Mutating a minibinder against a response regulator receiver domain

The target is a response regulator receiver domain protein from Planctomycetes bacterium Pan216.

Target sequence: MSHWILVVDHQPRSRHLLREELERDFHVVAPESGRAARRLLEDMIFDLAIIDMRLPDVNVPEWLDDIGDHTAFFALADEGELVSASHILLDALHYGAERVFEKNVPAHYILDSVRAYFESDCFADRQACRKVPMRFVQKHAACV

Starting binder sequence: MSKGDKEKIKELIGLLEETVEHKSKGRKKEAREVMKKFLEKKEEYFGFDVEVARYMPRRYNAIALKKDREN

A model of the two together, with the target as the first chain:
């Protein structure tokens, strides 16, 4: 059984490396922008999203409040000079990220974490709940 | 690192462990509240300390991975 992963990273090199690593085990869709990723989540079901916290075209914190309830996600951030990746990643945990990574970690660390997550009880519980793409989720209907 | 700093780090790690426990049980609101407390305490105790800030996401992932493998 092969899971579907959305990789959201506007930087071509990091997006390519992560896609190649994950495609060993999983189906990967890796759009070039946050807006394209948002549209994909409206129309398709993913078992996990891996999202760069620093997307130039999307308000990521606002988007994550919606995603966290619908689609499990891991967060990535660069080790930046002006804004610490570490502080960005801690904020992502607050917004509901299941795991967080600096983008400079080897891609196989992320792959190992994805494998462990898909085998976890937490993932199994989410699968029992989530059935539809985001555009079909009613504002007052709850998958509880 | 001082003894007082070690106790503060231990407290912060405990909050990360609580966050993982709540997430593992689907308690999203509780996890978010514990993580808010973590952020407030980290800022109070260590402010802008880069090494403490870098340590905590790595520690969280280790706790979460261990929890995943126990189940």
């Amino acid at each position: 059984m092969s899971h579907w992963i959305l990789v959201v990273d506007h930087q071509p090199r990091s997006r390519h490396l992560l896609r190649e690593e994950l495609e060993r085990d999983f189906h990967v869709v890796a759009p070039e922008s946050g807006r394209a990723a948002r549209r994909l989540l409206e129309d398709m079901i993913f078992d996990l999203a891996i999202i760069d916290m620093r997307l130039p075209d999307v308000n990521v914190p606002e988007w994550l409040d919606d995603i966290g309830d619908h689609t499990a996600f891991f967060a990535l951030a660069d080790e930046g000079e002006l804004v610490s990746a570490s502080h960005i990643l801690l904020d992502a945990l607050h917004y509901g990220a299941e795991r967080v990574f600096e983008k400079n970690v080897p891609a196989h660390y992320i792959l190992d974490s994805v494998r462990a997550y898909f085998e976890s009880d937490c993932f199994a519980d989410r699968q029992a709940c989530r059935k539809v793409p985001m555009r079909f989720v009613q504002k007052h209907a709850a998958c509880v | 690192m001082s003894k007082g700093d070690k106790e503060k780090i231990k407290e912060l790690i405990g909050l990360l462990e609580e966050t993982v426990e709540h997430k593992s049980k689907g308690r999203k609101k509780e996890a978010r509240e514990v993580m808010k407390k973590f952020l407030e305490k980290k800022e109070e105790y260590f402010g802008f300390d880069v090494e403490v800030a870098r340590y905590m996401p790595r520690r969280y992932n280790a706790i979460a991975l261990k929890k995943d493998r126990e189940n």

All structures and binding effects described here were predicted by computation, and none was measured experimentally.

The first trial changed binder Ala53 to Met and Ala64 to Phe, and the variant ranked far below the starting design, its parent. Both alanines lay in the binder's third helix, Ala53 against target His87 and Ala64 against target Arg99. With the larger residues, no reliable binding arrangement was found. Crowding is plausible, although either mutation could have been responsible.

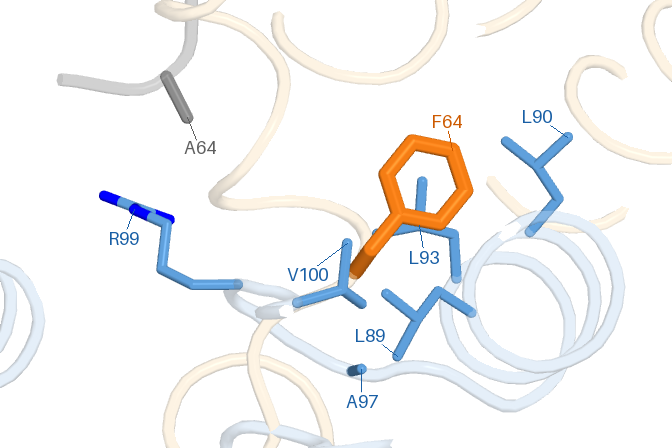
Ala64 to Phe, overlaid on the parent's pose near target Leu93, Arg99 and Val100, with the old side chain gray, the new one orange and target residues blue. Here and below, any dashes link polar atoms that lie close in one sampled model; the text goes by what most predictions agree on, which may be fewer bonds.

With Ser24 to Asn and Arg58 to His, the modelled interface deteriorated. Position 24, in the first helix, only grazed the target in either form. Arg58, in the third, had formed a salt bridge with target Glu102, whereas the shorter, mostly neutral histidine held no lasting contact. Binder Asp68 also left target Ala116. The lost charge pair may have contributed.

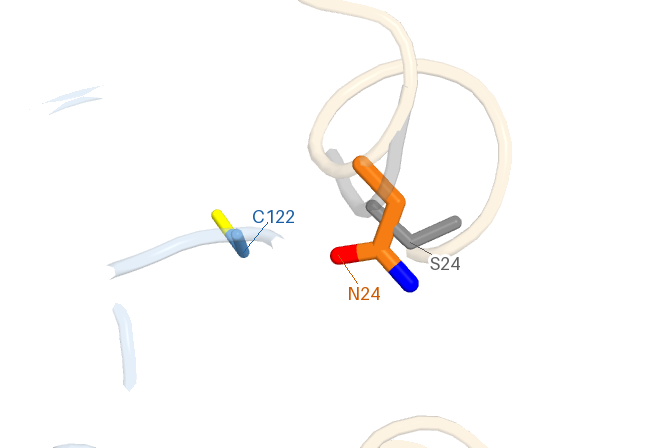
Ser24 to Asn, beside target Cys122.

Asp68 to Ile came out far behind in the prediction. Near the end of the third helix, the aspartate had paired with target Arg99 and rested against Ala116 and Ser120. The variant could not be placed on the target with confidence. This mutation was made alone, and it suggests that a hydrophobic side chain is a poor substitute for a negative charge beside that arginine.

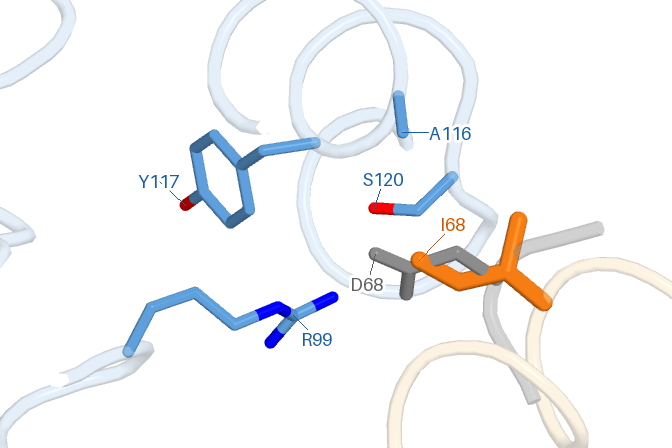
Asp68 to Ile, among target Arg99, Ala116, Tyr117 and Ser120.

Ala64 to Trp also ranked much lower. Where alanine's methyl group had fitted against target Arg99, tryptophan introduced a large double ring, and the binder's placement became uncertain. Limited room at this position is a likely explanation.

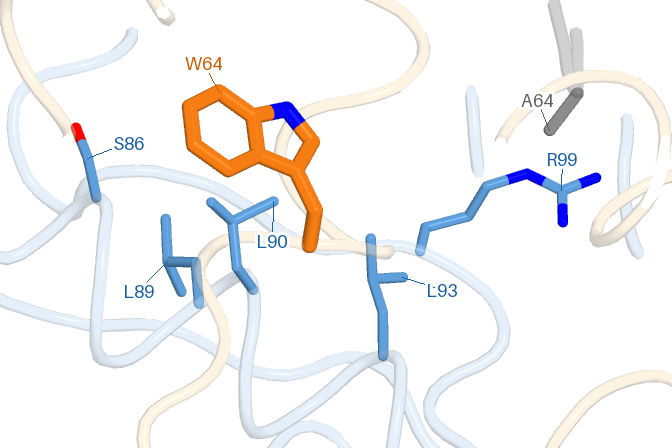
Ala64 to Trp, overlaid on the parent's pose near target Leu89, Leu90, Leu93 and Arg99.

The next trial combined Leu39 to Met with Arg58 to His and came out behind the parent. In the second helix, Leu39 had touched target Leu90 and His94, while the more flexible methionine kept only Leu90. His58 again failed to replace the salt bridge to target Glu102. Both histidine variants had ranked lower, but neither tested that mutation alone.

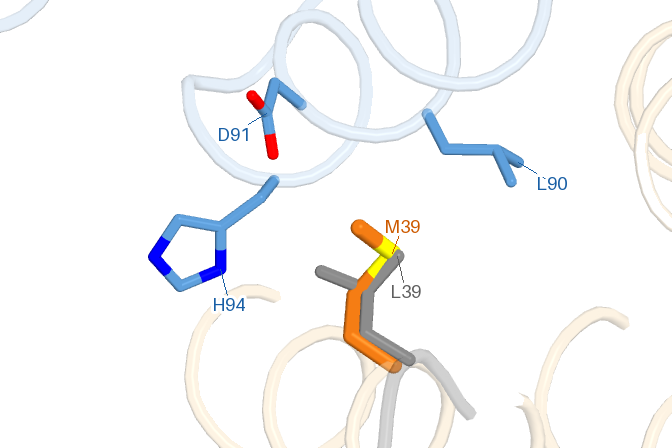
Leu39 to Met, near target Leu90, Asp91 and His94.

Changing Ala53 to Arg and Arg54 to Gln made the modelled interface deteriorate sharply. Ala53 had sat against target His87, and Arg54 had only brushed Ser86 and Glu102. No dependable complex emerged. As in the first trial, a long side chain at position 53 may have been hard to accommodate, though removing the neighbouring charge could also have mattered.

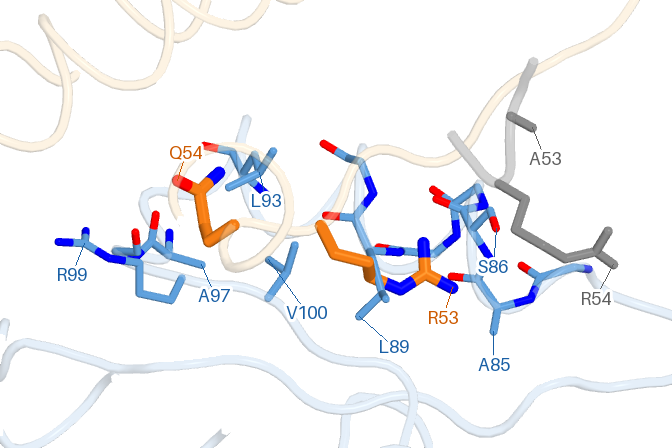
Ala53 to Arg and Arg54 to Gln, overlaid on the parent's pose near target Ser86, His87, Leu89 and Leu90.

Leu39 to Ile together with Tyr60 to Ile ranked far lower. Leu39 had met target Leu90 and His94, and Tyr60, in the third helix, had lain against Leu93. The new binding geometry was uncertain. Isoleucine is hydrophobic, but it branches close to the backbone and may have reproduced neither leucine's shape nor tyrosine's flat ring.

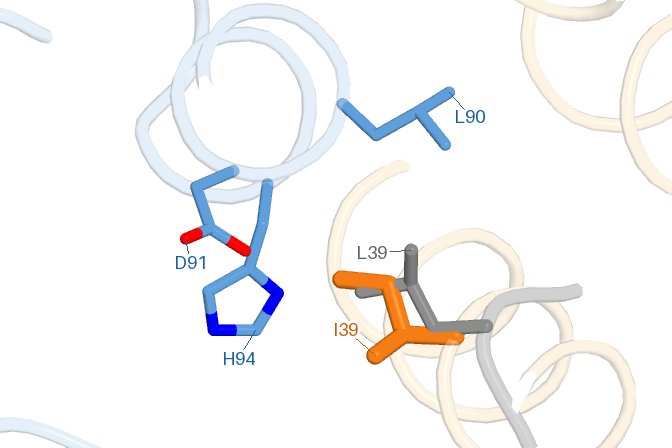
Leu39 to Ile, near target Leu90, Asp91 and His94.

The prediction put Arg32 to His with Met35 to Phe behind the parent. Both sites lay in the second helix. His32 still touched target His94 but lacked arginine's salt bridge to target Asp65. Phe35 kept methionine's contacts with target Leu93 and His94, while binder Leu39 and Met56 parted from Leu90. The cost could not be assigned to either mutation.

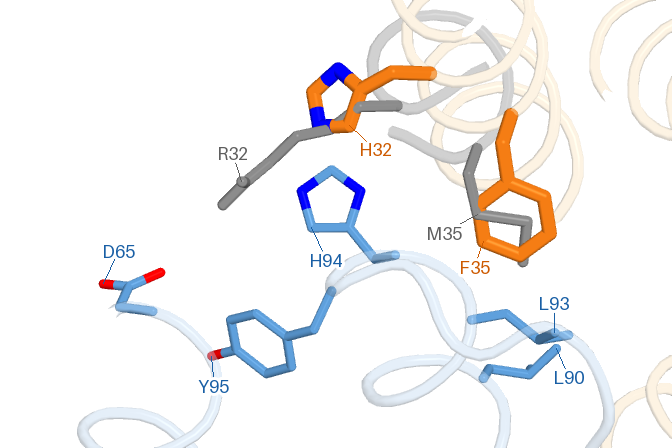
Arg32 to His and Met35 to Phe, with target Asp65, Leu90, Leu93 and His94.

Val50 to Thr ranked higher and became the new parent. Neither residue at this third-helix position made a steady contact with the target, although binder Lys36 now reached target His94. Threonine resembles valine in shape but has a hydroxyl in place of a methyl group. Any benefit was presumably indirect, and the contacts did not reveal its cause.

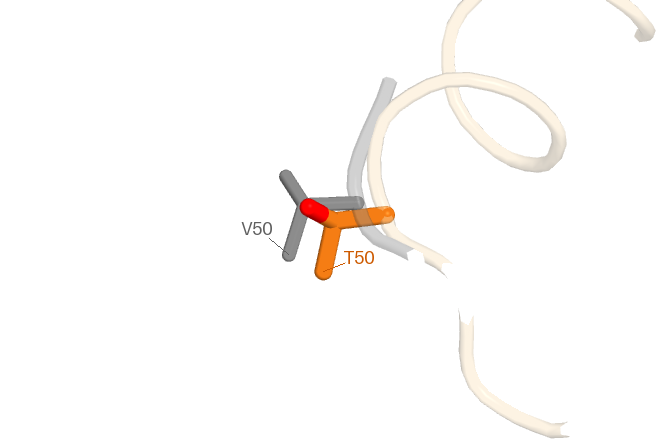
Val50 to Thr, with no target residue near enough to be drawn.

On this parent, Lys36 to Asn and Arg69 to Lys came out well behind, by a large margin. In the second helix, Asn36 hydrogen-bonded to target His94, which the lysine had simply leaned against. At the end of the third, Lys69 lost arginine's faint contact with target Ala116. The backbone of binder Arg32 also lost its hydrogen bond to His94, and binder Pro57 left target Ser86. A new hydrogen bond was therefore no guarantee of a better design.

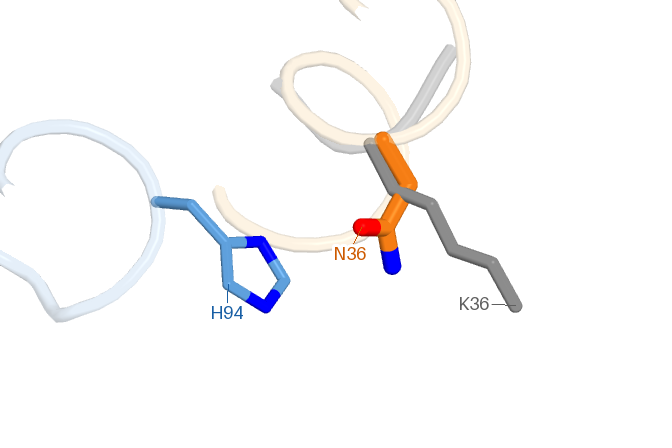
Lys36 to Asn, beside target His94.

The modelled interface deteriorated greatly with Lys28 to Arg and Met35 to Gln. In the second helix, Arg28 kept a salt bridge to target Asp69 and added one to Glu98, but pressed against the like-charged Arg126. Polar Gln35 retained target Leu93 and lost His94. Binder Arg32 also left His94 and switched from target Asp65 to Asp69. Binder Tyr60 gained a hydrogen bond to the Glu98 backbone and Asn61 a contact with Val100, but these apparently did not offset the disturbance around His94.

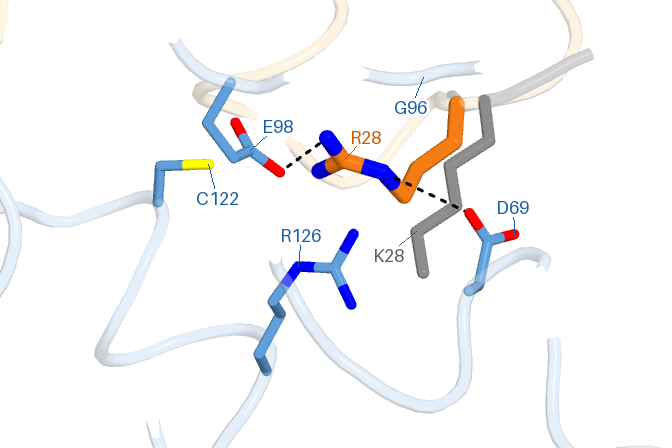
Lys28 to Arg, among target Asp69, Glu98 and Arg126.

Asp68 to Phe, paired with Arg69 to Gln, ranked far below the parent. This removed the salt bridge to target Arg99 and replaced an arginine that had skimmed Ala116, and the binder no longer docked convincingly. The result agreed with the earlier isoleucine trial in pointing to a preference for an acidic residue at position 68.

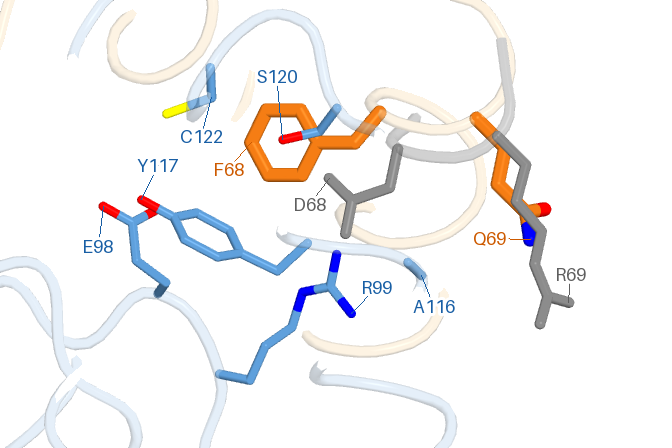
Asp68 to Phe and Arg69 to Gln, near target Arg99, Ala116 and Ser120.

With Arg54 to Lys and Leu65 to Asp, the modelled interface improved, and both mutations were carried forward. Lys54 remained marginal, just brushing target Ser86. Further along the third helix, Leu65 had made little contact with target Arg99 and Ala116, whereas the new aspartate formed a salt bridge with Arg99. Binder Asn61 also settled against that arginine. The added charge pair probably helped, though it was not tested alone. Binder Asp68 left target Ala116, and Arg58 lost its bridge to Glu102, so that bridge was evidently dispensable here.

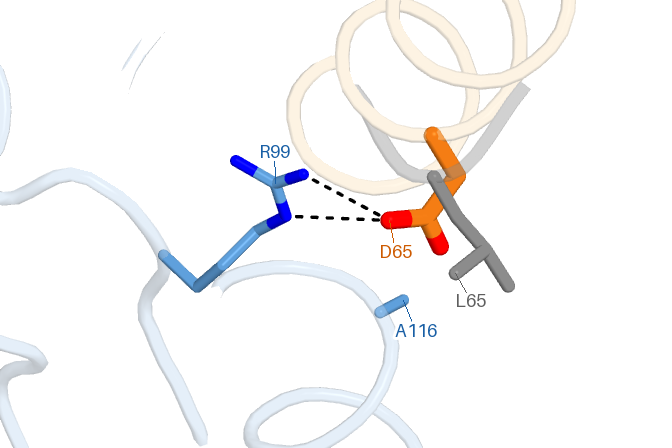
Leu65 to Asp, beside target Arg99 and Ala116.

Pro57 to Leu fell far behind the new parent in the prediction. At this third-helix site, leucine touched target Ser86, Leu89 and Leu90 just as proline had. However, binder Met56 lost Leu90 and Asn61 lost its contact with Arg99. Proline's compact ring and constrained backbone may have positioned the helix in a way that leucine could not.

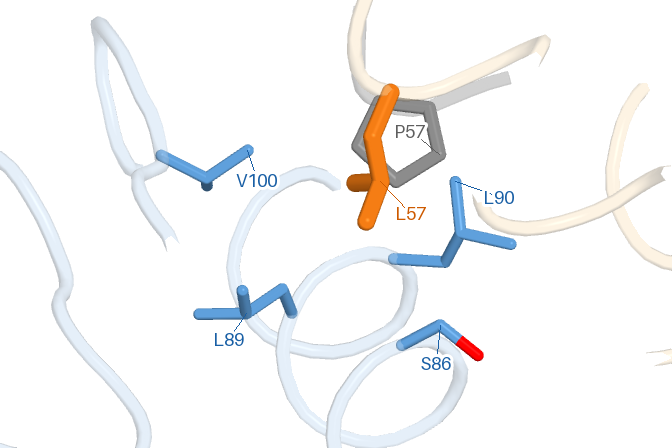
Pro57 to Leu, among target Ser86, Leu89, Leu90 and Val100.

Met35 to Phe with Tyr60 to Phe came out ahead and became the parent. Phe35 spanned target Leu90 as well as Leu93 and His94, while Phe60 kept the contact with Leu93 without tyrosine's hydroxyl. Binder Lys23 gained contact with target Glu98, the Ala64 backbone hydrogen-bonded to Arg99, and binder Asp65 did so to Ser113. Binder Leu39 and Met56 left Leu90, and Arg32 lost its bridge to target Asp65. The two rings plausibly suited this leucine-rich surface, but since Phe35 had earlier ranked lower alongside His32, it could not be credited alone.

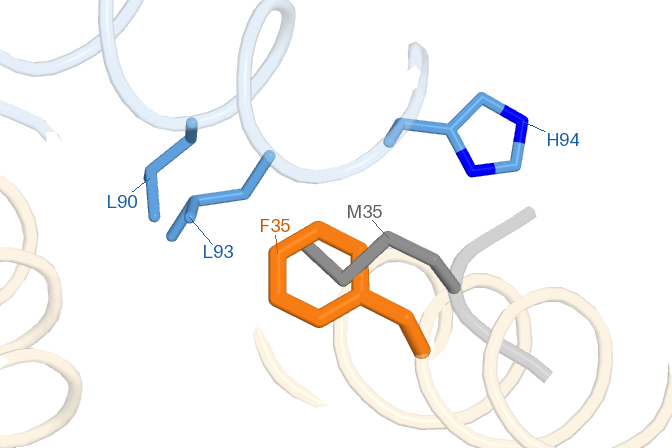
Met35 to Phe, against target Leu90, Leu93 and His94.

Pro57 to Val and Ala64 to Tyr ranked lower. Val57 retained target Leu89 and Leu90 and added Ser86. Tyr64 still touched target Arg99, but the backbone hydrogen bond disappeared. Binder Asp65 gained a hydrogen bond to target Tyr109, while Lys23 lost its salt bridge to Glu98 and Arg32 left His94. Either mutation may have shifted the binder, as replacements at both positions had already fared poorly.

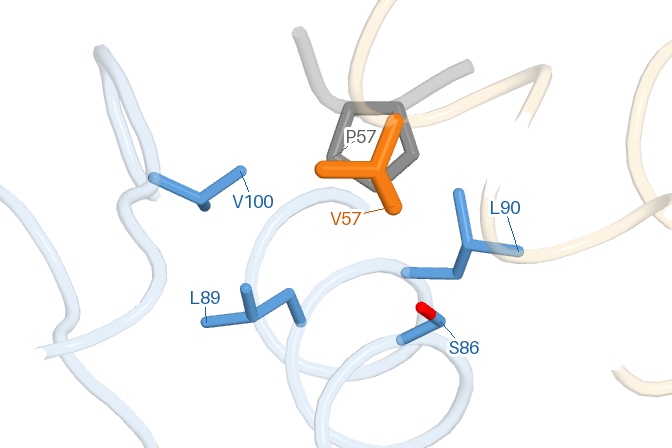
Pro57 to Val, among target Ser86, Leu89, Leu90 and Val100.

Phe38 to Gly and Phe60 to Pro caused a steep deterioration of the modelled interface. The rings had covered target Leu90 and Leu93, respectively, and without them no credible pose was obtained. Besides removing hydrophobic surface, glycine can loosen a helix and proline can kink one, so the binder's own fold may have suffered too.

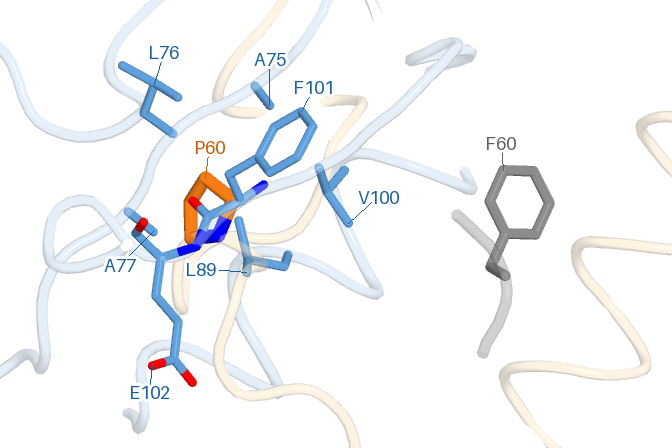
Phe60 to Pro, overlaid on the parent's pose near target Leu89, Val100, Phe101 and Glu102.

The best design overall carried Met35 to Phe, Val50 to Thr, Arg54 to Lys, Tyr60 to Phe and Leu65 to Asp. It ranked far above the starting design, with a confidently predicted interface.

Final binder sequence: MSKGDKEKIKELIGLLEETVEHKSKGRKKEAREVFKKFLEKKEEYFGFDTEVAKYMPRRFNAIADKKDREN

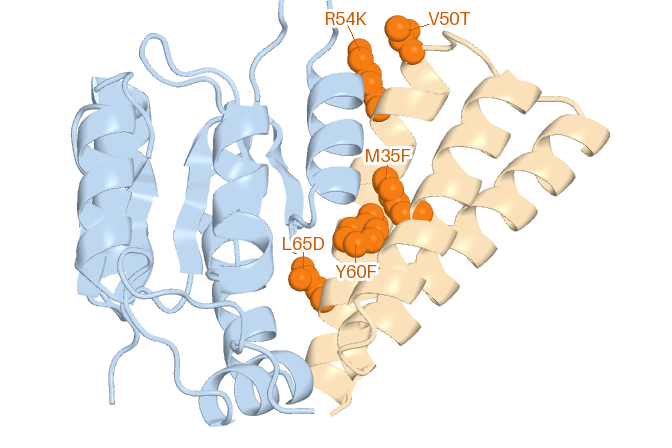
The final complex, with the target pale blue, the binder pale orange and side chains that differ from the start shown as orange spheres.

Against this target, the predictions favor hydrophobic cover for the helix bearing Leu89, Leu90, Leu93 and His94. The binder supplied it with phenylalanines at 35, 38 and 60, leucine at 39 and proline at 57, flanked by Arg32, Lys36 and Lys42. They also favor negative charge beside target Arg99, supplied by binder Asp65 and Asp68. Around these regions, binder Asn61 hydrogen-bonded to the target Val100 backbone, Lys23 paired with target Glu98, and Arg69 with Glu119.

The predictions favor keeping binder positions 53 and 64 small, with the evidence clearer at 64. They disfavor replacing Pro57, putting a hydrophobic residue at 68, or removing the rings at 38 and 60, although those rings were only removed in paired mutations. Above all, they favor preserving the fit across both the hydrophobic helix and Arg99 over adding a contact at its expense.